Designing a nanobody against a Prevotella DUF721 protein

The target was a DUF721 domain-containing protein from an unclassified Prevotella.

Target sequence: MKRSEAKSLGQIIDEAINMTGQADDFNAYRLSSLWPDVVGQAINRMTTRRYVDSNHIFHVYLTSAVVKNELSFNRTALVEALNKAVGSTVITDIKFH

Starting nanobody, numbered sequentially along the chain: QVQLQESGGGLEQAGDSLRLSCAASGLSSSYLAAGWFRQAPGKEREFVAYIQAIFGGTYYTNSVKGRFTISRDNAKNTVYLQMNSLKPEDTAVYYCARSLTLRDLPPEETYDYWGQGTQVTVSS

In silico complex, binder last:
Amino acid sequence: MKRSEAKSLGQIIDEAINMTGQADDFNAYRLSSLWPDVVGQAINRMTTRRYVDSNHIFHVYLTSAVVKNELSFNRTALVEALNKAVGSTVITDIKFH
Amino acid sequence: QVQLQESGGGLEQAGDSLRLSCAASGLSSSYLAAGWFRQAPGKEREFVAYIQAIFGGTYYTNSVKGRFTISRDNAKNTVYLQMNSLKPEDTAVYYCARSLTLRDLPPEETYDYWGQGTQVTVSS
Repeated sequence: MKRSEAKSLGQIIDEAINMTGQADDFNAYRLSSLWPDVVGQAINRMTTRRYVDSNHIFHVYLTSAVVKNELSFNRTALVEALNKAVGSTVITDIKFH
Repeated sequence: QVQLQESGGGLEQAGDSLRLSCAASGLSSSYLAAGWFRQAPGKEREFVAYIQAIFGGTYYTNSVKGRFTISRDNAKNTVYLQMNSLKPEDTAVYYCARSLTLRDLPPEETYDYWGQGTQVTVSS
């Protein structure tokens, strides 16, 4: 990505407002960014990639099969926690890779 | 509409054991951590123990280590507090709570859902 991090909060908000599905894009970005706040630093360090797709599925890539399996047993709680952290229903499911 | 209900409180003698239960109703699974807190008369509510849903990690306040054990039964959506070697200072209303985060779990403000409390009284 070549875009500078100098993009202001106002510019980010305006971009979200200008596309009604982009309110969804803004919330998807926020949900992804809140992953460490929900799962803590240890699990976040094992996370190599994460994103919300256009079908409202949160994709999480992990370096540990043991952690992936353990998180899968807690999928419903994680969906609820992440949506609550954002303040809206952004995702319906999580896929662990 | 998460409803948590504590049970198992009562009057015990010092040195006895008691097991508290915290059952959830109206939900299927809604926590990343579960905790127990207690409030003695005239005191602020204090942290007792938590258990994390991921890997089952536990943590205890110093005054209960070695005497109290937090555990869970996921099939029953129930969290327990086994209280052994009870002391008069354990007398309090005990509250269960659930959190939707795995971080910073001793502070009570981290917990999203609370039960109504059950009285435990330990006579000397």

Every structure you will hear about, and every gain, loss or tie, was a computational estimate rather than a measurement.

We looked first at I54V in the binder's CDR2, where Ile54 rested against the target's Ile43, Glu70, Leu71 and Asn74. The predicted call was sharply reduced binding. Val54 gave no reliable bound structure, so perhaps the lost methyl group had helped seat this loop. The starting design remained the incumbent, our best so far.

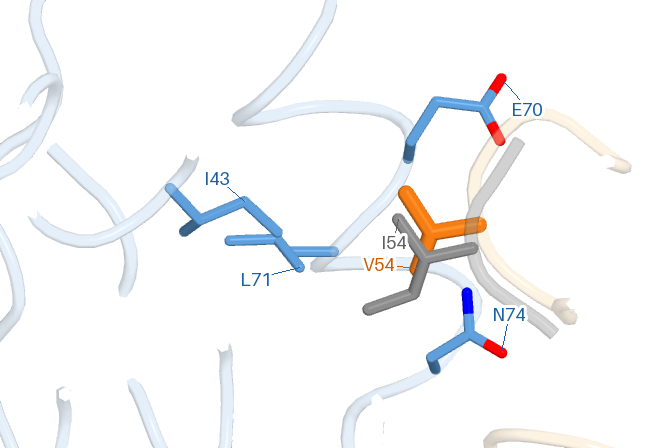
I54V, with the old side chain gray, the new one orange, and target Ile43, Glu70, Leu71 and Asn74 blue. Throughout, dashed lines are the polar contacts of just the one model drawn; the description keeps to bonds found in a majority of the models.

Trial two was Q52K/A53T, also in CDR2. Gln52 had no steady target contact, and Ala53 only grazed target Glu70 and Asn74. The variant was predicted to be a better binder and became the incumbent. Lys52 found no lasting partner, but Thr53 hydrogen-bonded to target Asn74. A hydroxyl meeting an amide was a plausible reason, although neither substitution was tested alone.

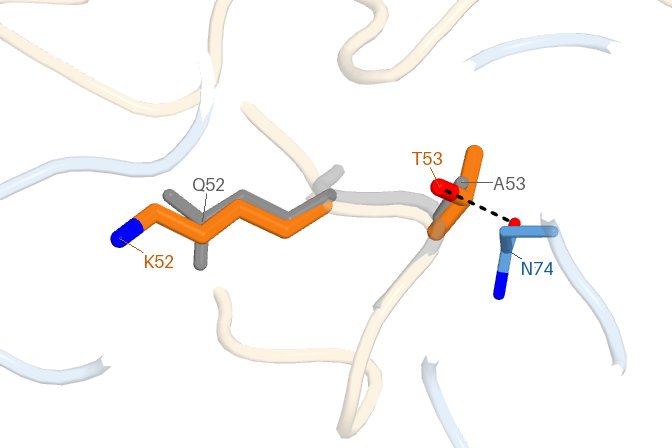
Q52K/A53T beside target Asn74.

Next came L32V/F55W. Leu32 in CDR1 lay against target Ala77 and Leu78, while Phe55 in CDR2 covered target Val66, Val67 and Glu70, with a backbone hydrogen bond to that glutamate. Our calculations indicated that the pair strongly disfavored complex formation, and it was dropped. No dependable pose emerged. Shrinking one hydrophobic side chain or enlarging the other could have spoiled the fit.

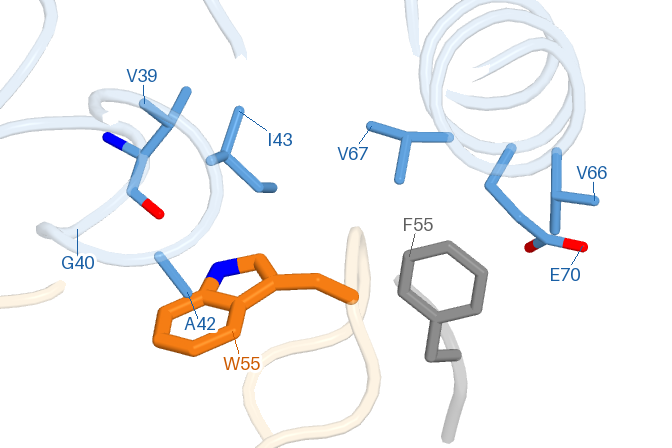
F55W among target residues including Ile43, Val66, Val67 and Glu70.

Trial four, E109N, changed a CDR3 glutamate with no regular partner on the target. With it introduced, the computed verdict for binding was essentially no change, and the incumbent stayed. Asn109 had no partner either, which probably explained why removing the charge mattered so little.

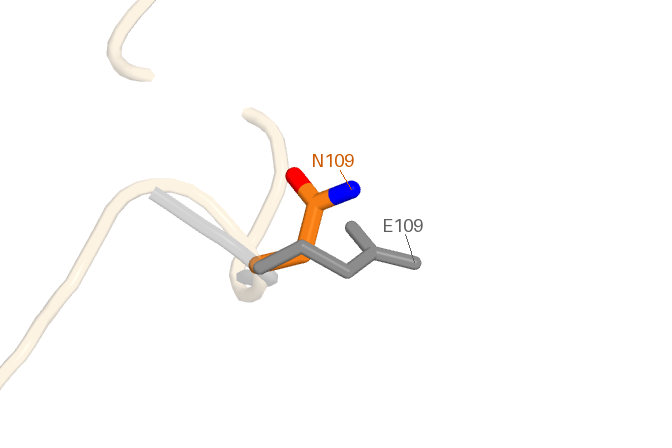
E109N, with no target residue near enough to draw.

Trial five returned to I54V, now alongside Lys52 and Thr53. Here the binder's Ile54 leaned only on target Asn74. With valine included, the binder was expected to outbind the incumbent, and it took over. Val54 reached target Glu70, Leu71 and Asn74. So the substitution that had failed at the outset now helped, perhaps because its new neighbors positioned the loop to suit a shorter side chain.

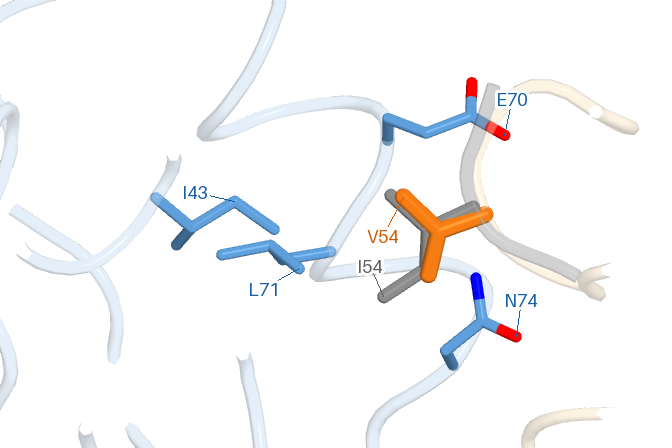
I54V with target Ile43, Glu70, Leu71 and Asn74.

We then looked at S30D/L100P. Ser30 in CDR1 touched target Ala77 and hydrogen-bonded to Glu80, and Leu100 in CDR3 lay across target Glu80, Ala81 and Lys84. The prediction was much weaker binding, so neither was kept. The binder could not be placed with confidence. Aspartate may have repelled target Glu80, or proline may have distorted CDR3.

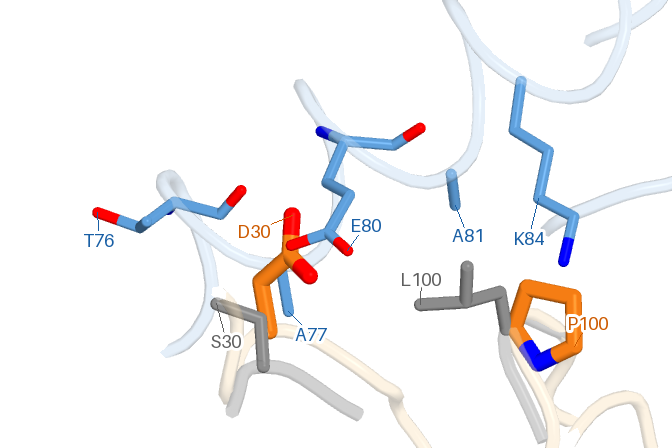
S30D/L100P laid onto the earlier design's pose, near target Ala77, Glu80, Ala81 and Lys84.

Trial seven took L32V alone, shortening the binder leucine that met target Ala77 and Leu78. This was predicted to be a far poorer binder than the incumbent, and Leu32 stayed. There was no trustworthy complex to inspect, but valine, shorter and branched closer to the backbone, may not have reached that hydrophobic patch. L32V could thus have accounted for trial three, leaving the effect of F55W unknown.

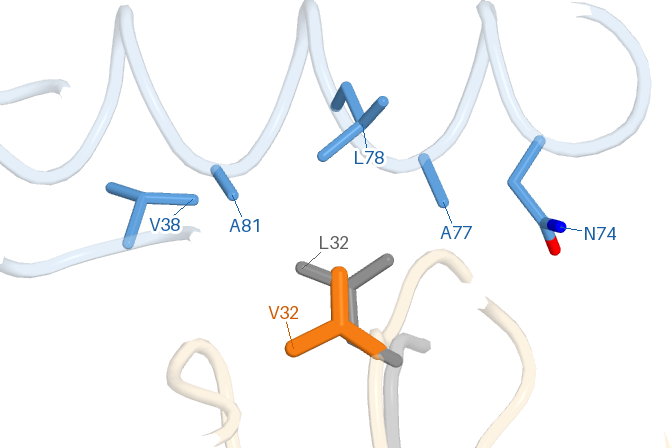
L32V facing target Val38, Asn74, Ala77, Leu78 and Ala81.

Trial eight, F55Y, added a hydroxyl to the binder ring that sat on target Val66, Val67 and Glu70. Our calculations indicated that it disfavored complex formation, so Phe55 was retained. Tyr55 touched target Met46 and Val67, giving up Val66 and Glu70, backbone hydrogen bond included. The polar tip probably suited this largely nonpolar spot poorly and shifted the ring.

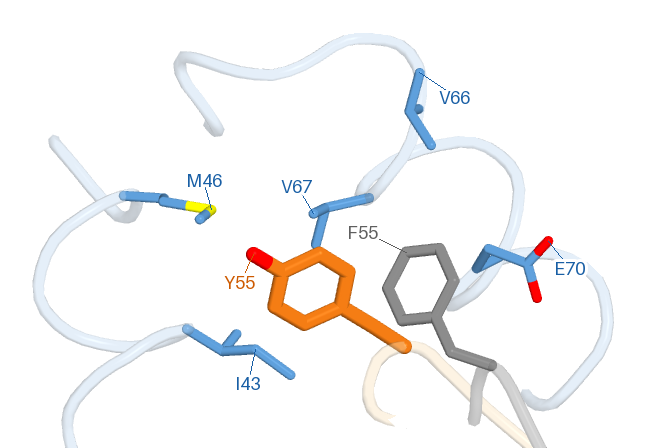
F55Y with target Ile43, Met46, Val66, Val67 and Glu70.

Trial nine was L100G/D112W in CDR3. Leu100 covered target Glu80, Ala81 and Lys84, and the binder's Asp112 formed a salt bridge with that lysine. With both introduced, the predicted verdict was about the same binding, and the incumbent held. Gly100 only brushed target Val38 and Ala81, but Trp112 took over the leucine's three partners, and binder Tyr113 gained a hydrogen bond to target Lys84. Meanwhile, binder Ser30 lost its hydrogen bond to target Glu80, and target Glu70 lost its packing with binder Val54 and its backbone bond from Phe55. Gains and losses apparently canceled.

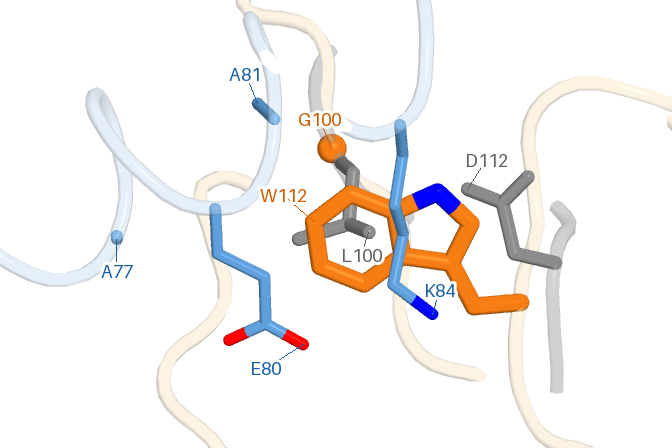
L100G/D112W beside target Ala77, Glu80, Ala81 and Lys84.

Then came R103N. Arg103 in CDR3 lay along target Asp37 and formed a salt bridge with it. With asparagine included, the binder was expected to underperform the incumbent badly, and it was set aside. Asn103 scarcely reached target Asp37 and Gly40, and binder Thr101 lost its hydrogen bond to the backbone of target Val38. Arginine's length and positive charge probably both mattered.

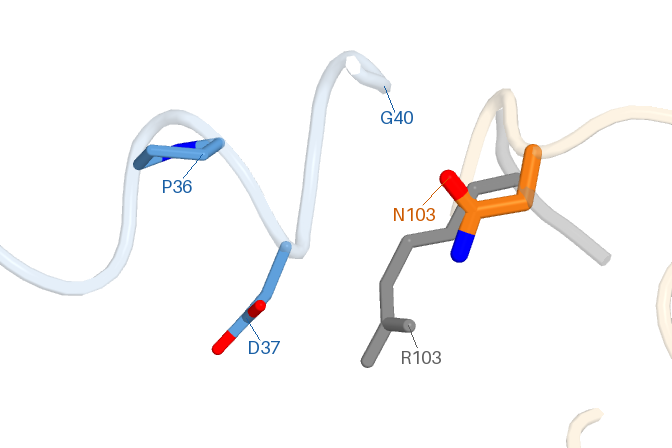
R103N near target Pro36, Asp37 and Gly40.

In trial eleven we looked at L100W/L102F in CDR3. Leu100 contacted target Glu80, Ala81 and Lys84, while binder Leu102 touched target Val39 and shared a backbone-to-backbone hydrogen bond with Val38. The predicted call was greatly reduced binding, and both leucines stayed. Yet Trp100 and Phe102 preserved those contacts, and Phe102 added target Ile43. The losses were in CDR2, where Val54 left target Leu71 and Phe55 left target Val66. Extra bulk in one loop may have displaced another.

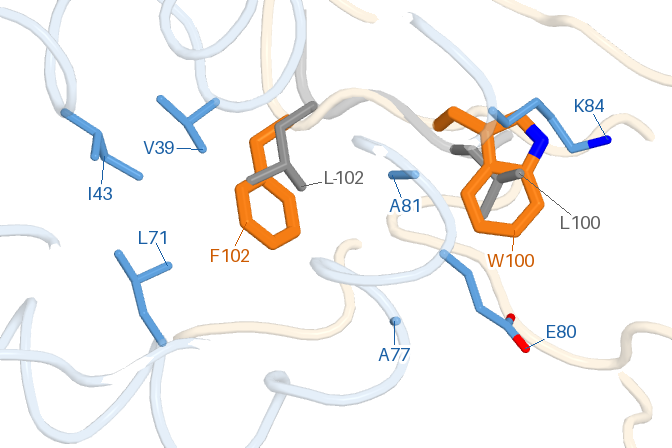
L100W/L102F amid target residues including Val39, Ile43, Glu80 and Lys84.

Trial twelve, L32I/R103H, altered the binder leucine on target Ala77 and Leu78 and the arginine paired with target Asp37. It was modelled as a much poorer binder and was discarded. No credible pose was found. Isoleucine's different branching or histidine's shorter, mostly neutral side chain could have been responsible.

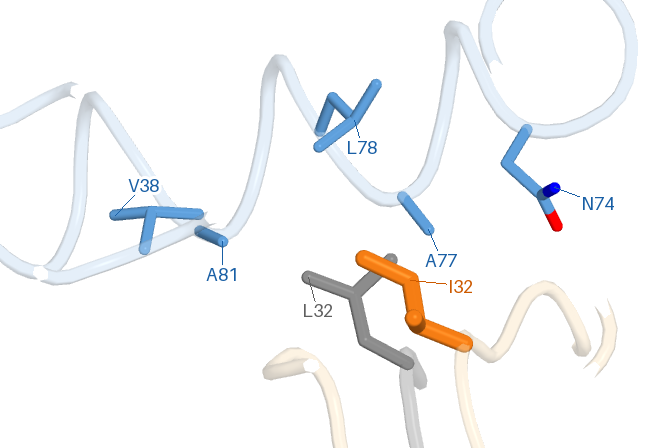
L32I with target Val38, Asn74, Ala77, Leu78 and Ala81.

Trial thirteen was G57S/L100F. Gly57 in CDR2 made no consistent contact, and the binder's Leu100 still lay on target Glu80, Ala81 and Lys84. Our calculations indicated that the pair favored complex formation, giving a new incumbent. Ser57 gained no steady partner, and Phe100 met the same three residues, so the contacts alone did not explain the gain. A flat ring may have covered the helix better, or serine may have steadied CDR2.

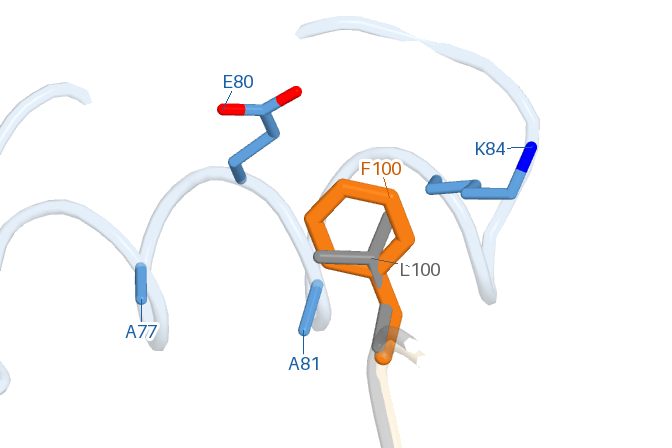
L100F against target Ala77, Glu80, Ala81 and Lys84.

Next was G56S/T101K. Gly56 in CDR2 had no stable contact, and Thr101 in CDR3 hydrogen-bonded to the backbone of target Asp37 and Val38. With these introduced, the computed verdict for binding was improvement, and both were carried forward. Ser56 remained unengaged, Lys101 traded the threonine's bonds for a salt bridge with target Asp37, and binder Arg103 gained a hydrogen bond to that aspartate's backbone. A second positive charge there plausibly helped, though the serine's share was unknown.

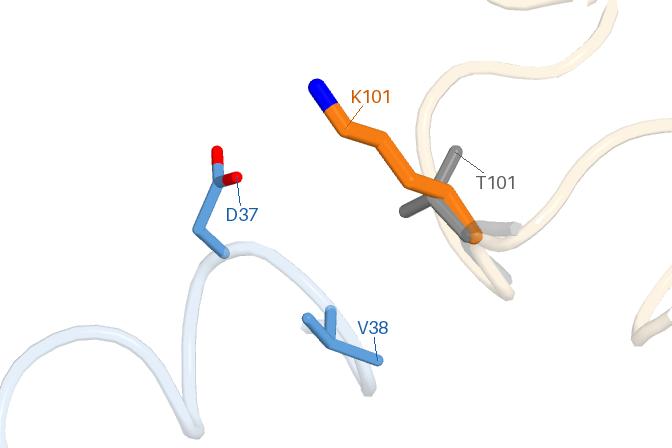
T101K beside target Asp37 and Val38.

Trial fifteen was L32R/F100W. The binder's Leu32 sat on target Ala77 and Leu78, and its Phe100 now on target Ala81 and Lys84. With this pair included, the binder was expected to fall far short of the incumbent, which stood. No convincing complex formed in the model. A charge on a hydrophobic patch and an oversized ring were both possible causes.

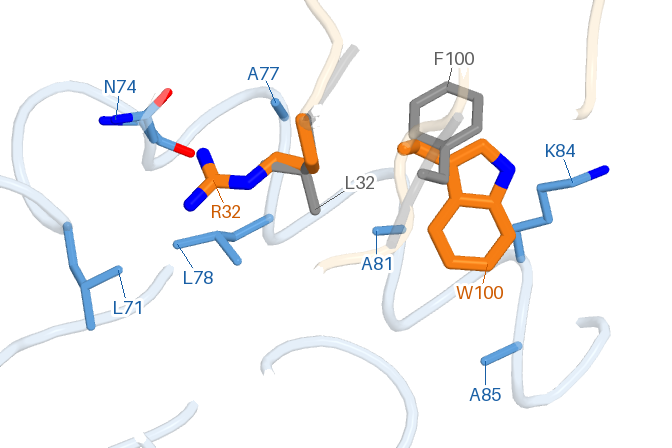
L32R/F100W laid onto the earlier design's pose, near target residues including Ala77, Leu78, Ala81 and Lys84.

We next looked at L32F, at the same CDR1 contact with target Ala77 and Leu78. The prediction was a steep drop in binding, and leucine was kept. The pose was unresolved, but together with the valine result this suggested that the site needed a particular shape as well as a hydrophobic side chain.

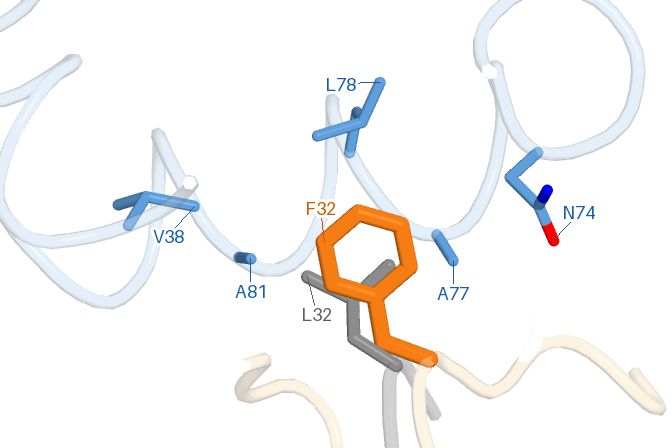
L32F facing target Val38, Asn74, Ala77, Leu78 and Ala81.

Trial seventeen, L32G/T53S, changed the binder leucine on target Ala77 and Leu78 and the threonine bonded to target Asn74. It was predicted to be a far weaker binder and was not adopted. Its placement was uncertain. Because serine kept a hydroxyl, I would suspect the missing leucine side chain first, but the two were not separated.

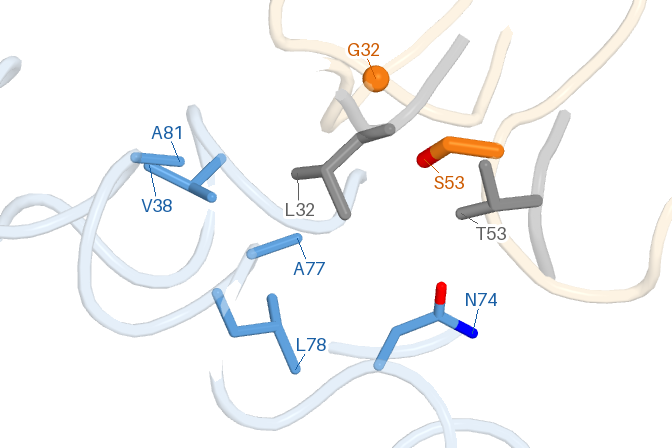
L32G/T53S with target Val38, Asn74, Ala77, Leu78 and Ala81.

Trial eighteen was Y31N in CDR1, where Tyr31 only skimmed target Ala77. Our calculations indicated that it strongly disfavored complex formation, so Tyr31 stayed. No reliable pose remained, and so faint a contact did not explain the loss. The ring may have supported the binder's own loops.

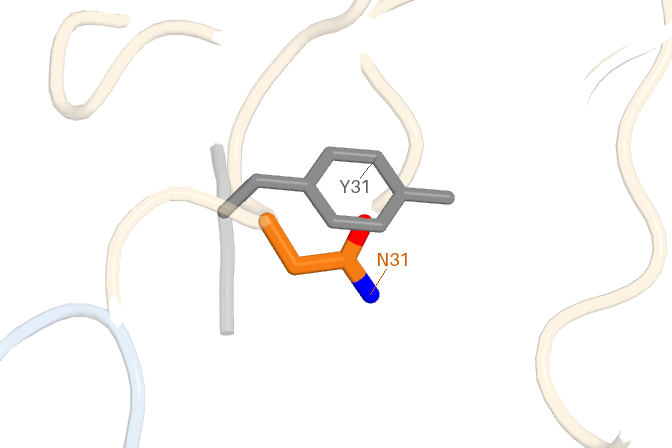
Y31N laid onto the earlier design's pose, with no target residue close enough to draw.

The best design overall was therefore the one from trial fourteen, carrying Q52K/A53T/I54V/G56S/G57S/L100F/T101K. It was predicted to bind far better than the start, with a confidently modelled interface.

Final sequence: QVQLQESGGGLEQAGDSLRLSCAASGLSSSYLAAGWFRQAPGKEREFVAYIKTVFSSTYYTNSVKGRFTISRDNAKNTVYLQMNSLKPEDTAVYYCARSFKLRDLPPEETYDYWGQGTQVTVSS

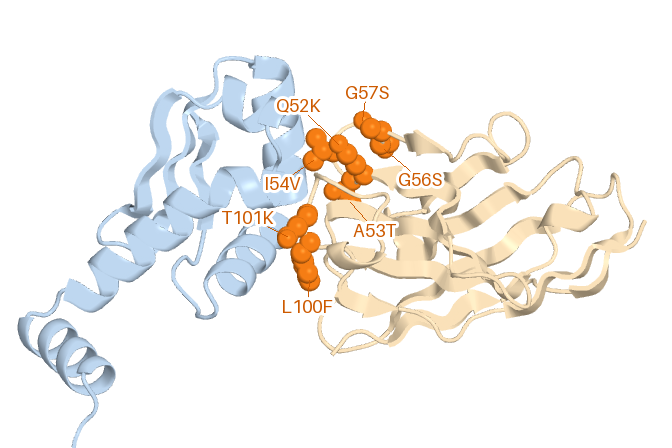
The final complex, with the target pale blue, the binder pale orange and the changed side chains as orange spheres.

So what did this target want? The predictions favored closely fitted hydrophobic side chains on its helices: binder Leu32 on target Ala77 and Leu78, Val54 on target Glu70 and Leu71, Phe55 on target Val66, Val67 and Glu70, and Phe100 on target Ala81 and Lys84. Valine at 54 was favored only once Q52K/A53T was present. Binder Leu102 added packing on target Val39 and a backbone bond to Val38.

Around these, the favored design offered target Asp37 two long, positive side chains, Lys101 and Arg103. It also supplied small hydroxyl groups, Thr53 for target Asn74 and Ser28 and Ser30 for target Glu80, while its Asp112 rested against target Lys84.

The predictions argued against replacing the binder's Leu32, putting a hydroxyl on Phe55, or trading Arg103 or the inconspicuous Tyr31 for asparagine. Proline or tryptophan at 100 and aspartate at 30 also deserved caution, although each was tested only alongside another substitution.